The target is an ACT domain-containing protein from Maricaulaceae. Its binding site spanned a helix, the strand beside it and a short loop, and the binder was a nanobody, numbered here sequentially along its chain.

Target sequence: MHNIRIQLAEREGALVRLLSNIERRGFIIESLDKTAAQDGVTDIAARITPRGERSLDVLTRQLSRLFDVMDVHTPMPAHMASHAMPPGEPSCRQPQ

Starting nanobody: EVQLVESGGGLVQAGGSLRLSCVASGITLSDIVLAWYRQPPGNERDWVATIFRGLIEYADSVKGRFTVSRDNAKNTLYLQMNSLEPEDTATYYCWDGRNDIWGQGTLVTVSS

This is the structural model for those sequences.
Amino acid sequence: MHNIRIQLAEREGALVRLLSNIERRGFIIESLDKTAAQDGVTDIAARITPRGERSLDVLTRQLSRLFDVMDVHTPMPAHMASHAMPPGEPSCRQPQ
Amino acid sequence: EVQLVESGGGLVQAGGSLRLSCVASGITLSDIVLAWYRQPPGNERDWVATIFRGLIEYADSVKGRFTVSRDNAKNTLYLQMNSLEPEDTATYYCWDGRNDIWGQGTLVTVSS
């Protein structure tokens, strides 16, 4: 089970296109929270589970290419956030 | 094989009401992304409403007039359309967002 956060442009039909893309790429959407739009941006928090062997990294790249999607990220799991120091290795997020 | 069949379209006067149905076979509707779209004559298909579990969204042009619902026992998606306006004239389509399957559409004509 994975948590993802998506910042979605406030366009009509943007949410249905996002949800459809997650499902069609082989992920079950276990829960979904939508925060009211602010400055034209809607914040979506989704908990998802892959059907079979699906890569979260591939999904997040694919979602990031959608016209309506402004940002996609996977926040640190809550149990790790309460015990972890800030990560010292930002380079693994930004390969050249 | 997944099939969606819309029904309930027809001719109605402005201010009137219609209820559209979308009966599904080959899938269970309860846990997938579902939507209504409409295509006005000579125009592109426009999003109308989405339902995913307890989350429901509407296009601004239909908020307060249209209501989407689902009957899991009948495997049917509904669109209740009230206070219809001539601008609501379109072919209405049911859409299964998981499989990218469309129904055949049902025509709604609103006369002034």
């Amino acid at each position: 089970m994975h948590n993802i956060r998506i910042q979605l442009a406030e366009r009509e039909g943007a949410l249905v296109r996002l949800l459809s893309n997650i499902e069609r790429r082989g992920f079950i959407i276990e829960s979904l929270d939508k925060t009211a739009a602010q400055d034209g941006v809607t914040d979506i928090a989704a908990r998802i589970t892959p059907r079979g062997e699906r890569s979260l990294d591939v999904l997040t790249r694919q979602l990031s290419r959608l016209f309506d999607v402004m940002d996609v990220h996977t926040p640190m799991p809550a149990h790790m956030a309460s015990h972890a120091m800030p990560p010292g290795e930002p380079s693994c997020r930004q390969p050249q | 094989e997944v099939q969606l069949v819309e029904s309930g379209g027809g001719l109605v006067q402005a201010g009137g009401s219609l209820r559209l149905s979308c009966v599904a076979s080959g899938i269970t509707l309860s846990d997938i992304v579902l939507a209504w779209y409409r295509q006005p004559p000579g125009n592109e298909r426009d999003w109308v409403a989405t339902i995913f579990r307890g989350l429901i969204e509407y296009a601004d042009s239909v908020k307060g007039r249209f209501t989407v619902s689902r009957d899991n026992a009948k495997n049917t998606l509904y669109l209740q359309m009230n206070s219809l306006e001539p601008e609501d004239t379109a072919t209405y389509y049911c859409w299964d967002g998981r499989n990218d399957i469309w129904g055949q559409g049902t025509l709604v004509t609103v006369s002034s």

All structures and binding effects described here were computed, not measured.

The first design made two changes in the binder's CDR2, Phe52Leu and Gly54Asp. Phe52 had packed against target Leu19, Ile29 and Leu32, while Gly54 had no steady contact. Binding was predicted to be better, and this became the working design. Leu52 kept target Leu19 and Ile29, and Asp54 stayed free. Binder Val33, Arg53 and Leu55 gained packing, so the smaller leucine may have let its neighbours settle closer.

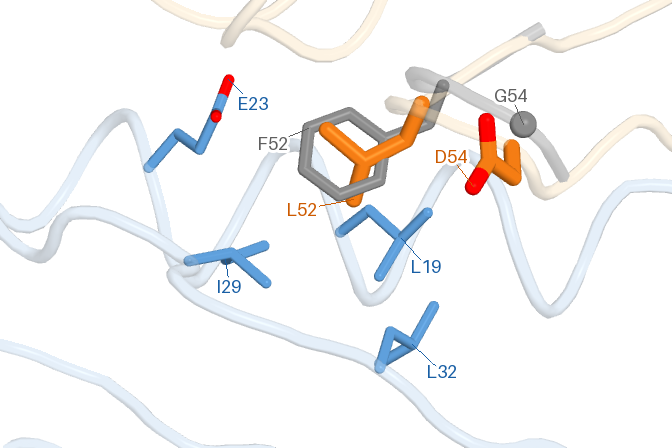
Phe52Leu and Gly54Asp near target Leu19, Ile29 and Leu32, with old side chains gray, new ones orange and target residues blue. Each close-up shows one of several predicted models, with close polar atoms joined by dashes; the text goes by what most predictions agree on, which may be fewer bonds.

The next design combined the reversal Leu52Phe with Glu57Asp. Binder Glu57 had rested on target Leu15 and formed a salt bridge with target Lys34. The pair was expected to weaken binding and was dropped. Asp57, one carbon shorter, lost the bridge, and the returning ring coincided with fewer contacts from binder Val33 and Arg53. Either change could have been responsible.

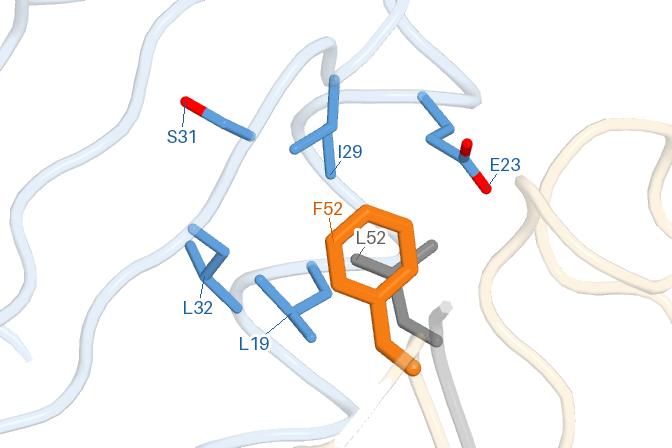
Leu52Phe near target Leu19, Ile29 and Leu32.

Val33Phe, in CDR1, came with Leu52Ile. Val33 had packed on target Leu19, Ser20 and Glu23, with a backbone hydrogen bond to Glu23, and Leu52 on target Leu19 and Ile29. The modelled interface was far less stable, so neither was kept. Phe33 reached target Val16 but lost the hydrogen bond, and Ile52 left target Ile29. The new shapes probably disturbed the fit.

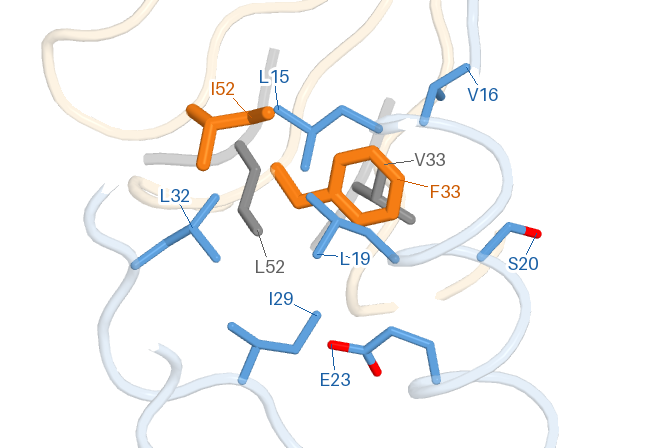
Val33Phe and Leu52Ile near target Val16, Leu19, Glu23 and Ile29.

Ile32Leu altered a CDR1 residue that only grazed target Glu23. The model suggested much lower affinity, and Ile32 stayed. Leucine grazed the same residue, so the contacts did not explain the loss.

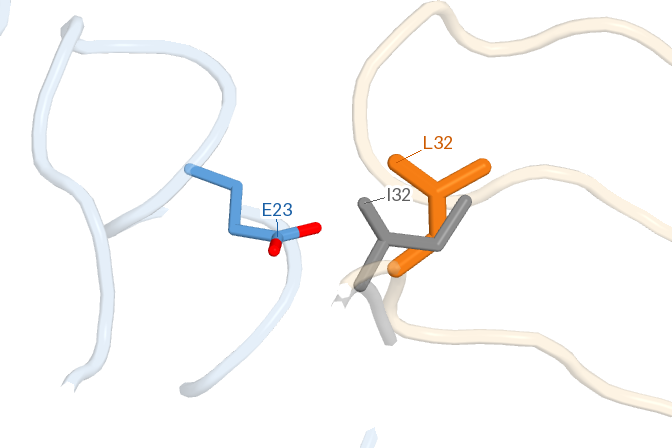
Ile32Leu beside target Glu23.

Arg53Ser replaced a CDR2 residue that hydrogen-bonded to the backbone of target Ile29 and Glu30 and packed on Glu30. Binding was predicted to be far poorer, and the change was discarded. The nanobody could no longer be placed reliably. Serine was probably too short to engage that strand.

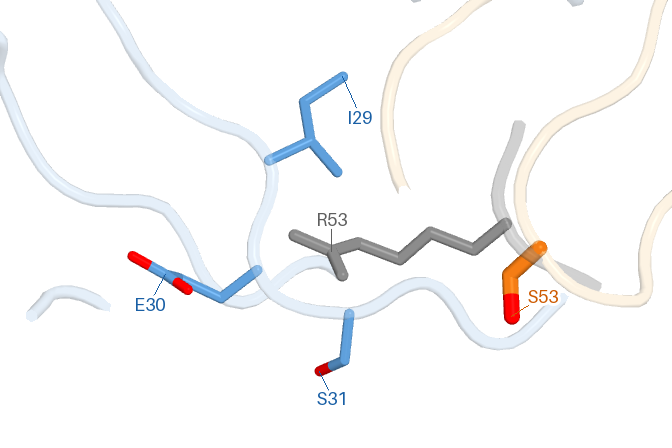
Arg53Ser near target Ile29, Glu30 and Ser31.

Gly97Ala and Arg98Met were tried together in CDR3. The Gly97 backbone had hydrogen-bonded to target Ser20, and Arg98 had packed on target Glu23, close to the like charge of target Arg51. Much weaker binding was expected, and both were dropped. Ala97 touched Ser20 without the hydrogen bond, Met98 only brushed the target, and binder Val33, Leu55 and Trp95 lost packing. The added methyl may have pushed the loop off the helix.

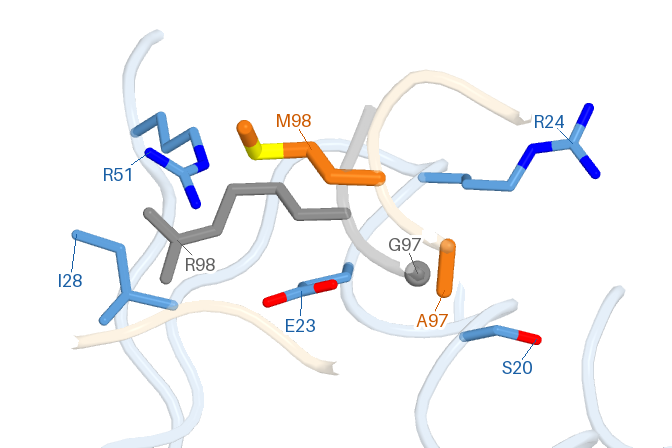
Gly97Ala and Arg98Met near target Ser20, Glu23 and Arg51.

Gly97Asp changed that same glycine, the partner of target Ser20, on its own. The interface was computed to be far less stable, and glycine remained. No dependable pose emerged, suggesting little room for a side chain against the helix.

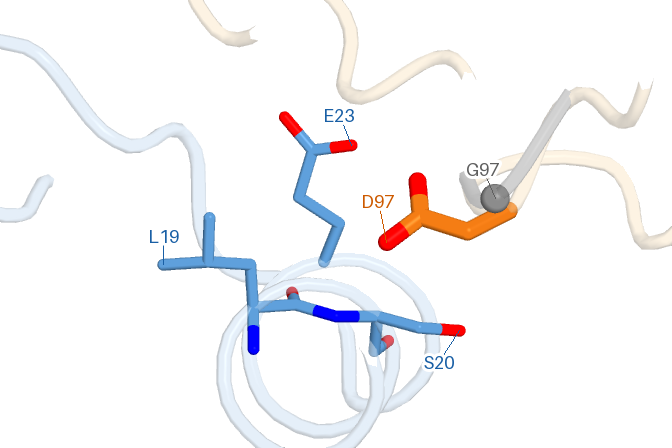
Gly97Asp, laid onto the working design's pose, near target Leu19, Ser20 and Glu23.

Arg98Ala shortened the binder arginine lying on target Glu23 and near target Arg51. The model suggested higher affinity, and this became the working design. Alanine still packed on Glu23, so it probably kept the useful contact while removing the repulsion between two positive charges.

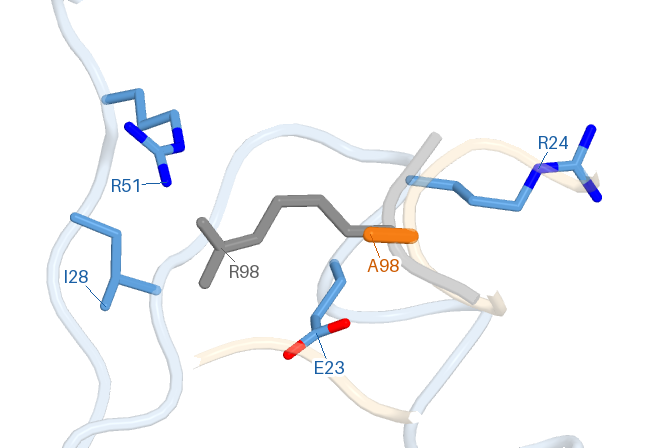
Arg98Ala near target Glu23, Arg24 and Arg51.

Val33Ile was paired with Arg53Leu. Val33 sat on the target helix, and Arg53 by now added a salt bridge with target Glu30 to its backbone hydrogen bonds. Binding was predicted to be comparable, and the working design stood. Ile33 kept the hydrogen bond to target Glu23 and reached target Val16, while Leu53 packed on target Ile29 and Ser31. New packing may have offset the lost polar contacts, which included binder Gly97's bond to target Ser20.

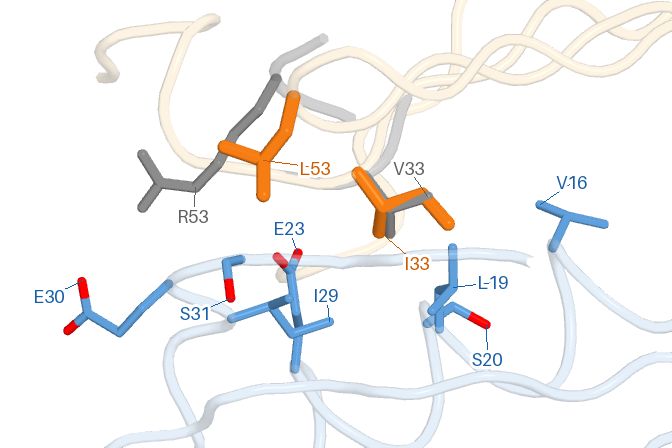
Val33Ile and Arg53Leu near target Val16, Glu23, Ile29 and Ser31.

Arg53Val replaced the arginine's links to target Ile29 and Glu30 with no accompanying change. It was expected to weaken binding greatly and was set aside. Valine made no lasting contact. Like serine, it apparently fell short of a strand that arginine and leucine could reach.

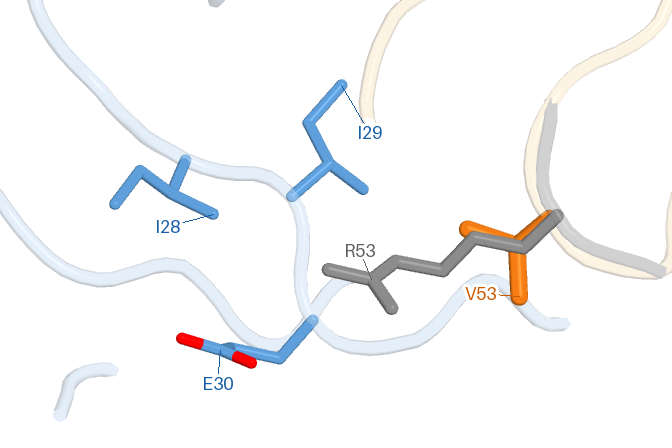
Arg53Val near target Ile28, Ile29 and Glu30.

Another design joined Leu52Phe with Ala98Met, replacing the residues on target Leu19 and Ile29 and on target Glu23, respectively. The modelled interface was much less stable, and neither was retained. Met98 gained a backbone hydrogen bond to Glu23, but Phe52 held only Ile29, and binder Arg53 lost its salt bridge. The ring may have displaced its neighbours, though methionine could have contributed.

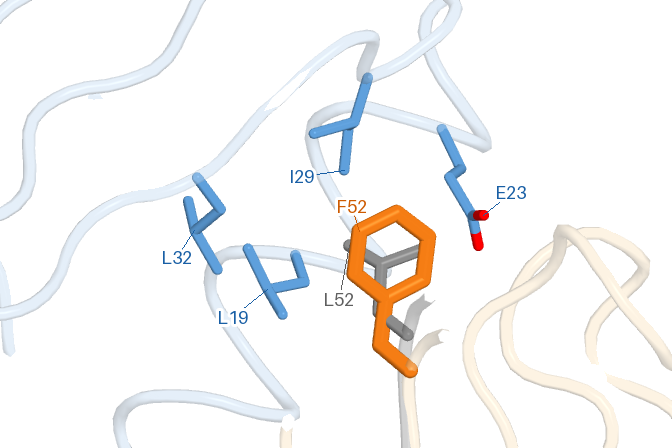
Leu52Phe near target Leu19, Glu23 and Ile29.

Leu55Phe in CDR2 came with Asn99Asp in CDR3. Leu55 had packed on target Leu15 and Leu32, and Asn99 had just brushed target Arg24. The model suggested higher affinity, and both entered the working design. Phe55 kept both leucines and added target Lys34, while Asp99 made no steady contact. Broader nonpolar coverage was a plausible reason, but neither change was tested alone.

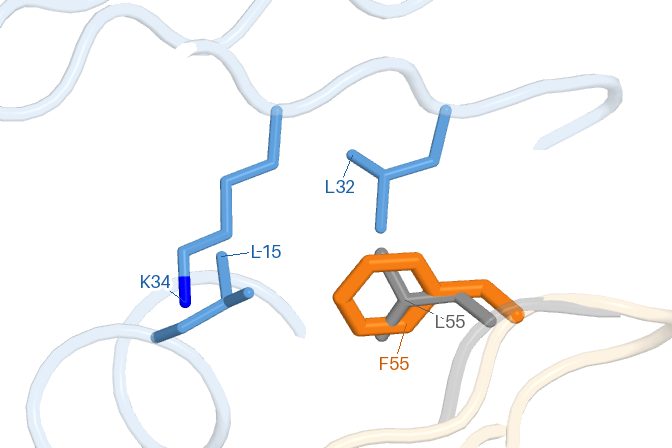
Leu55Phe near target Leu15, Leu32 and Lys34.

Trp95Glu and Gly97Asn altered two CDR3 residues, the tryptophan covering target Val16 and Ser20 and the glycine bonded to Ser20. Binding was predicted to be far poorer, and both were discarded. The binding pose became uncertain. Putting a charge against nonpolar Val16 or crowding the glycine's position could each have caused this.

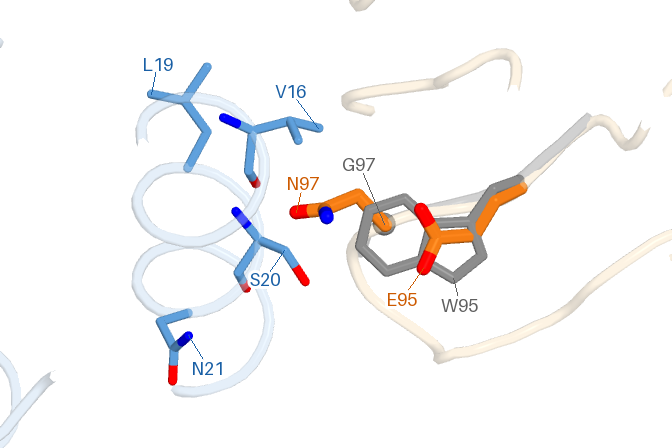
Trp95Glu and Gly97Asn, laid onto the working design's pose, near target Val16, Leu19 and Ser20.

Asp100Pro replaced a CDR3 residue that packed on target Arg24 and formed a salt bridge with it. Weaker binding was expected, so aspartate stayed. Proline kept the packing but could not pair with the charge, and binder Asp96 came close to the likewise negative target Glu23. Both effects probably counted against it.

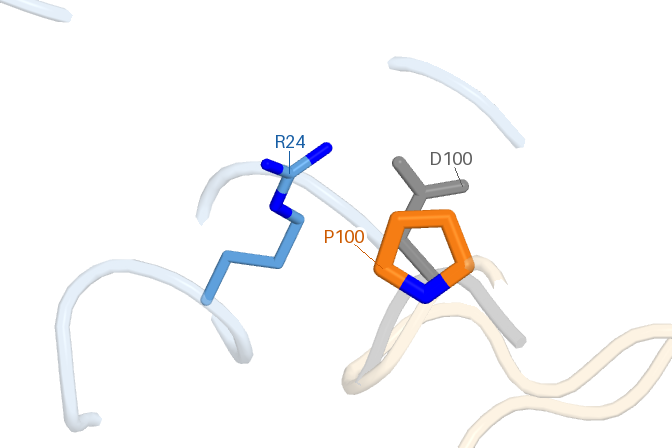
Asp100Pro beside target Arg24.

Val33Leu was combined with Glu57Arg. Val33 had held target Leu19, Ser20 and Glu23, and Glu57 had paired with target Lys34. The interface was computed to be far less stable, and the pair was dropped. No reliable pose was found. Arginine would have faced a like charge, and leucine lacks the branch near the backbone that valine and isoleucine share, so either could have been at fault.

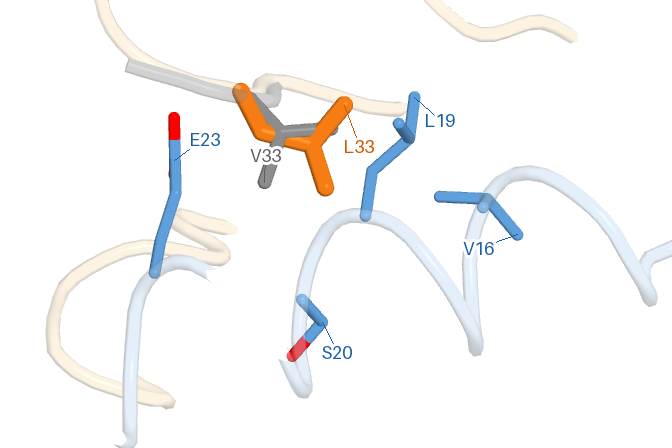
Val33Leu, laid onto the working design's pose, near target Leu19, Ser20 and Glu23.

Leu52Phe was also tried alone, at the binder's contact with target Leu19 and Ile29. The model suggested much lower affinity, and leucine remained. The ring added target Leu32, but binder Val33 lost target Ser20, Arg53 lost its salt bridge and Gly97 lost its hydrogen bond. With the change isolated, the likely lesson was that extra bulk here cost more nearby than it gained.

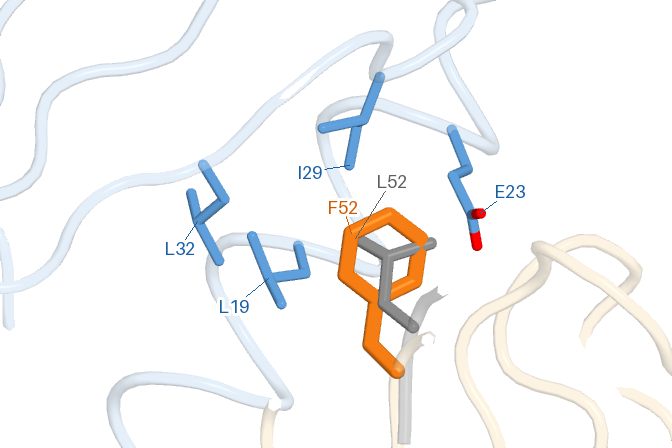
Leu52Phe near target Leu19, Ile29 and Leu32.

Arg53Phe and Gly97Asp replaced the binder's polar links to target Ile29 and Glu30 and to target Ser20. Binding was predicted to be far poorer, and neither was kept. The nanobody again had no dependable placement. Gly97Asp had done this by itself, so the phenylalanine could not be judged.

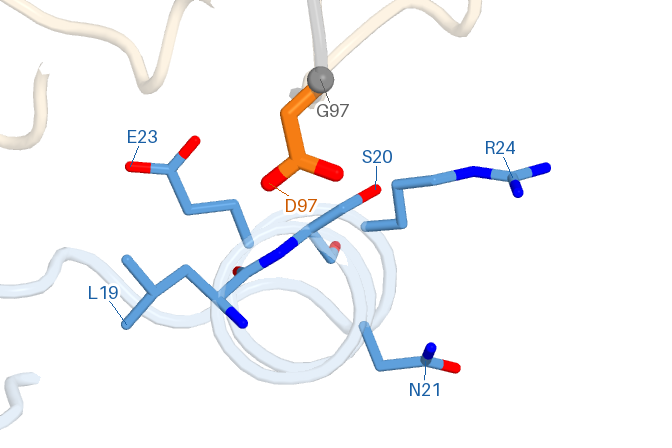
Gly97Asp, laid onto the working design's pose, near target Leu19, Ser20 and Glu23.

The best design overall carried Phe52Leu, Gly54Asp, Leu55Phe, Arg98Ala and Asn99Asp. Its interface was modelled with confidence, and it was predicted to bind far better than the starting nanobody.

Final nanobody: EVQLVESGGGLVQAGGSLRLSCVASGITLSDIVLAWYRQPPGNERDWVATILRDFIEYADSVKGRFTVSRDNAKNTLYLQMNSLEPEDTATYYCWDGADDIWGQGTLVTVSS

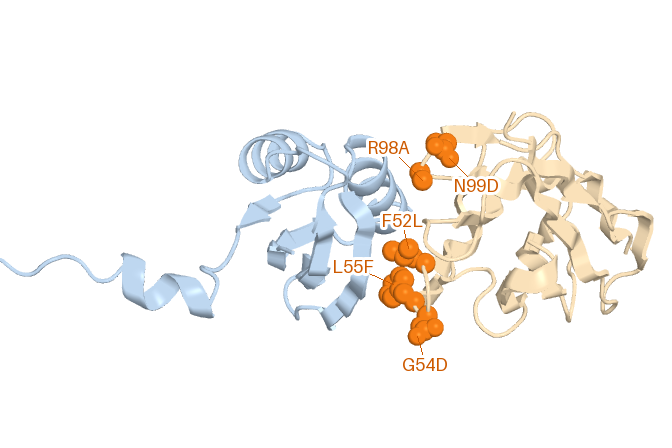
The final complex, with the target pale blue, the binder pale orange and side chains that differ from the start as orange spheres.

For this target, the predictions favored closely fitted nonpolar side chains over its Leu15, Val16, Leu19, Ile29 and Leu32. On the binder, that meant valine or perhaps isoleucine at 33, leucine at 52 and probably phenylalanine at 55, alongside Trp95 and the unvaried Trp47 and Thr50. Around this core they favored complementary charges, with binder Arg53 at target Glu30, binder Glu57 at target Lys34 and binder Asp100 at target Arg24. The helix appeared to suit small binder residues, glycine at 97 and alanine at 98. The predictions disfavored a ring at binder position 52, a short side chain at 53, any side chain tried at 97, a positive charge near target Arg51 and, for unexplained reasons, leucine in place of binder Ile32.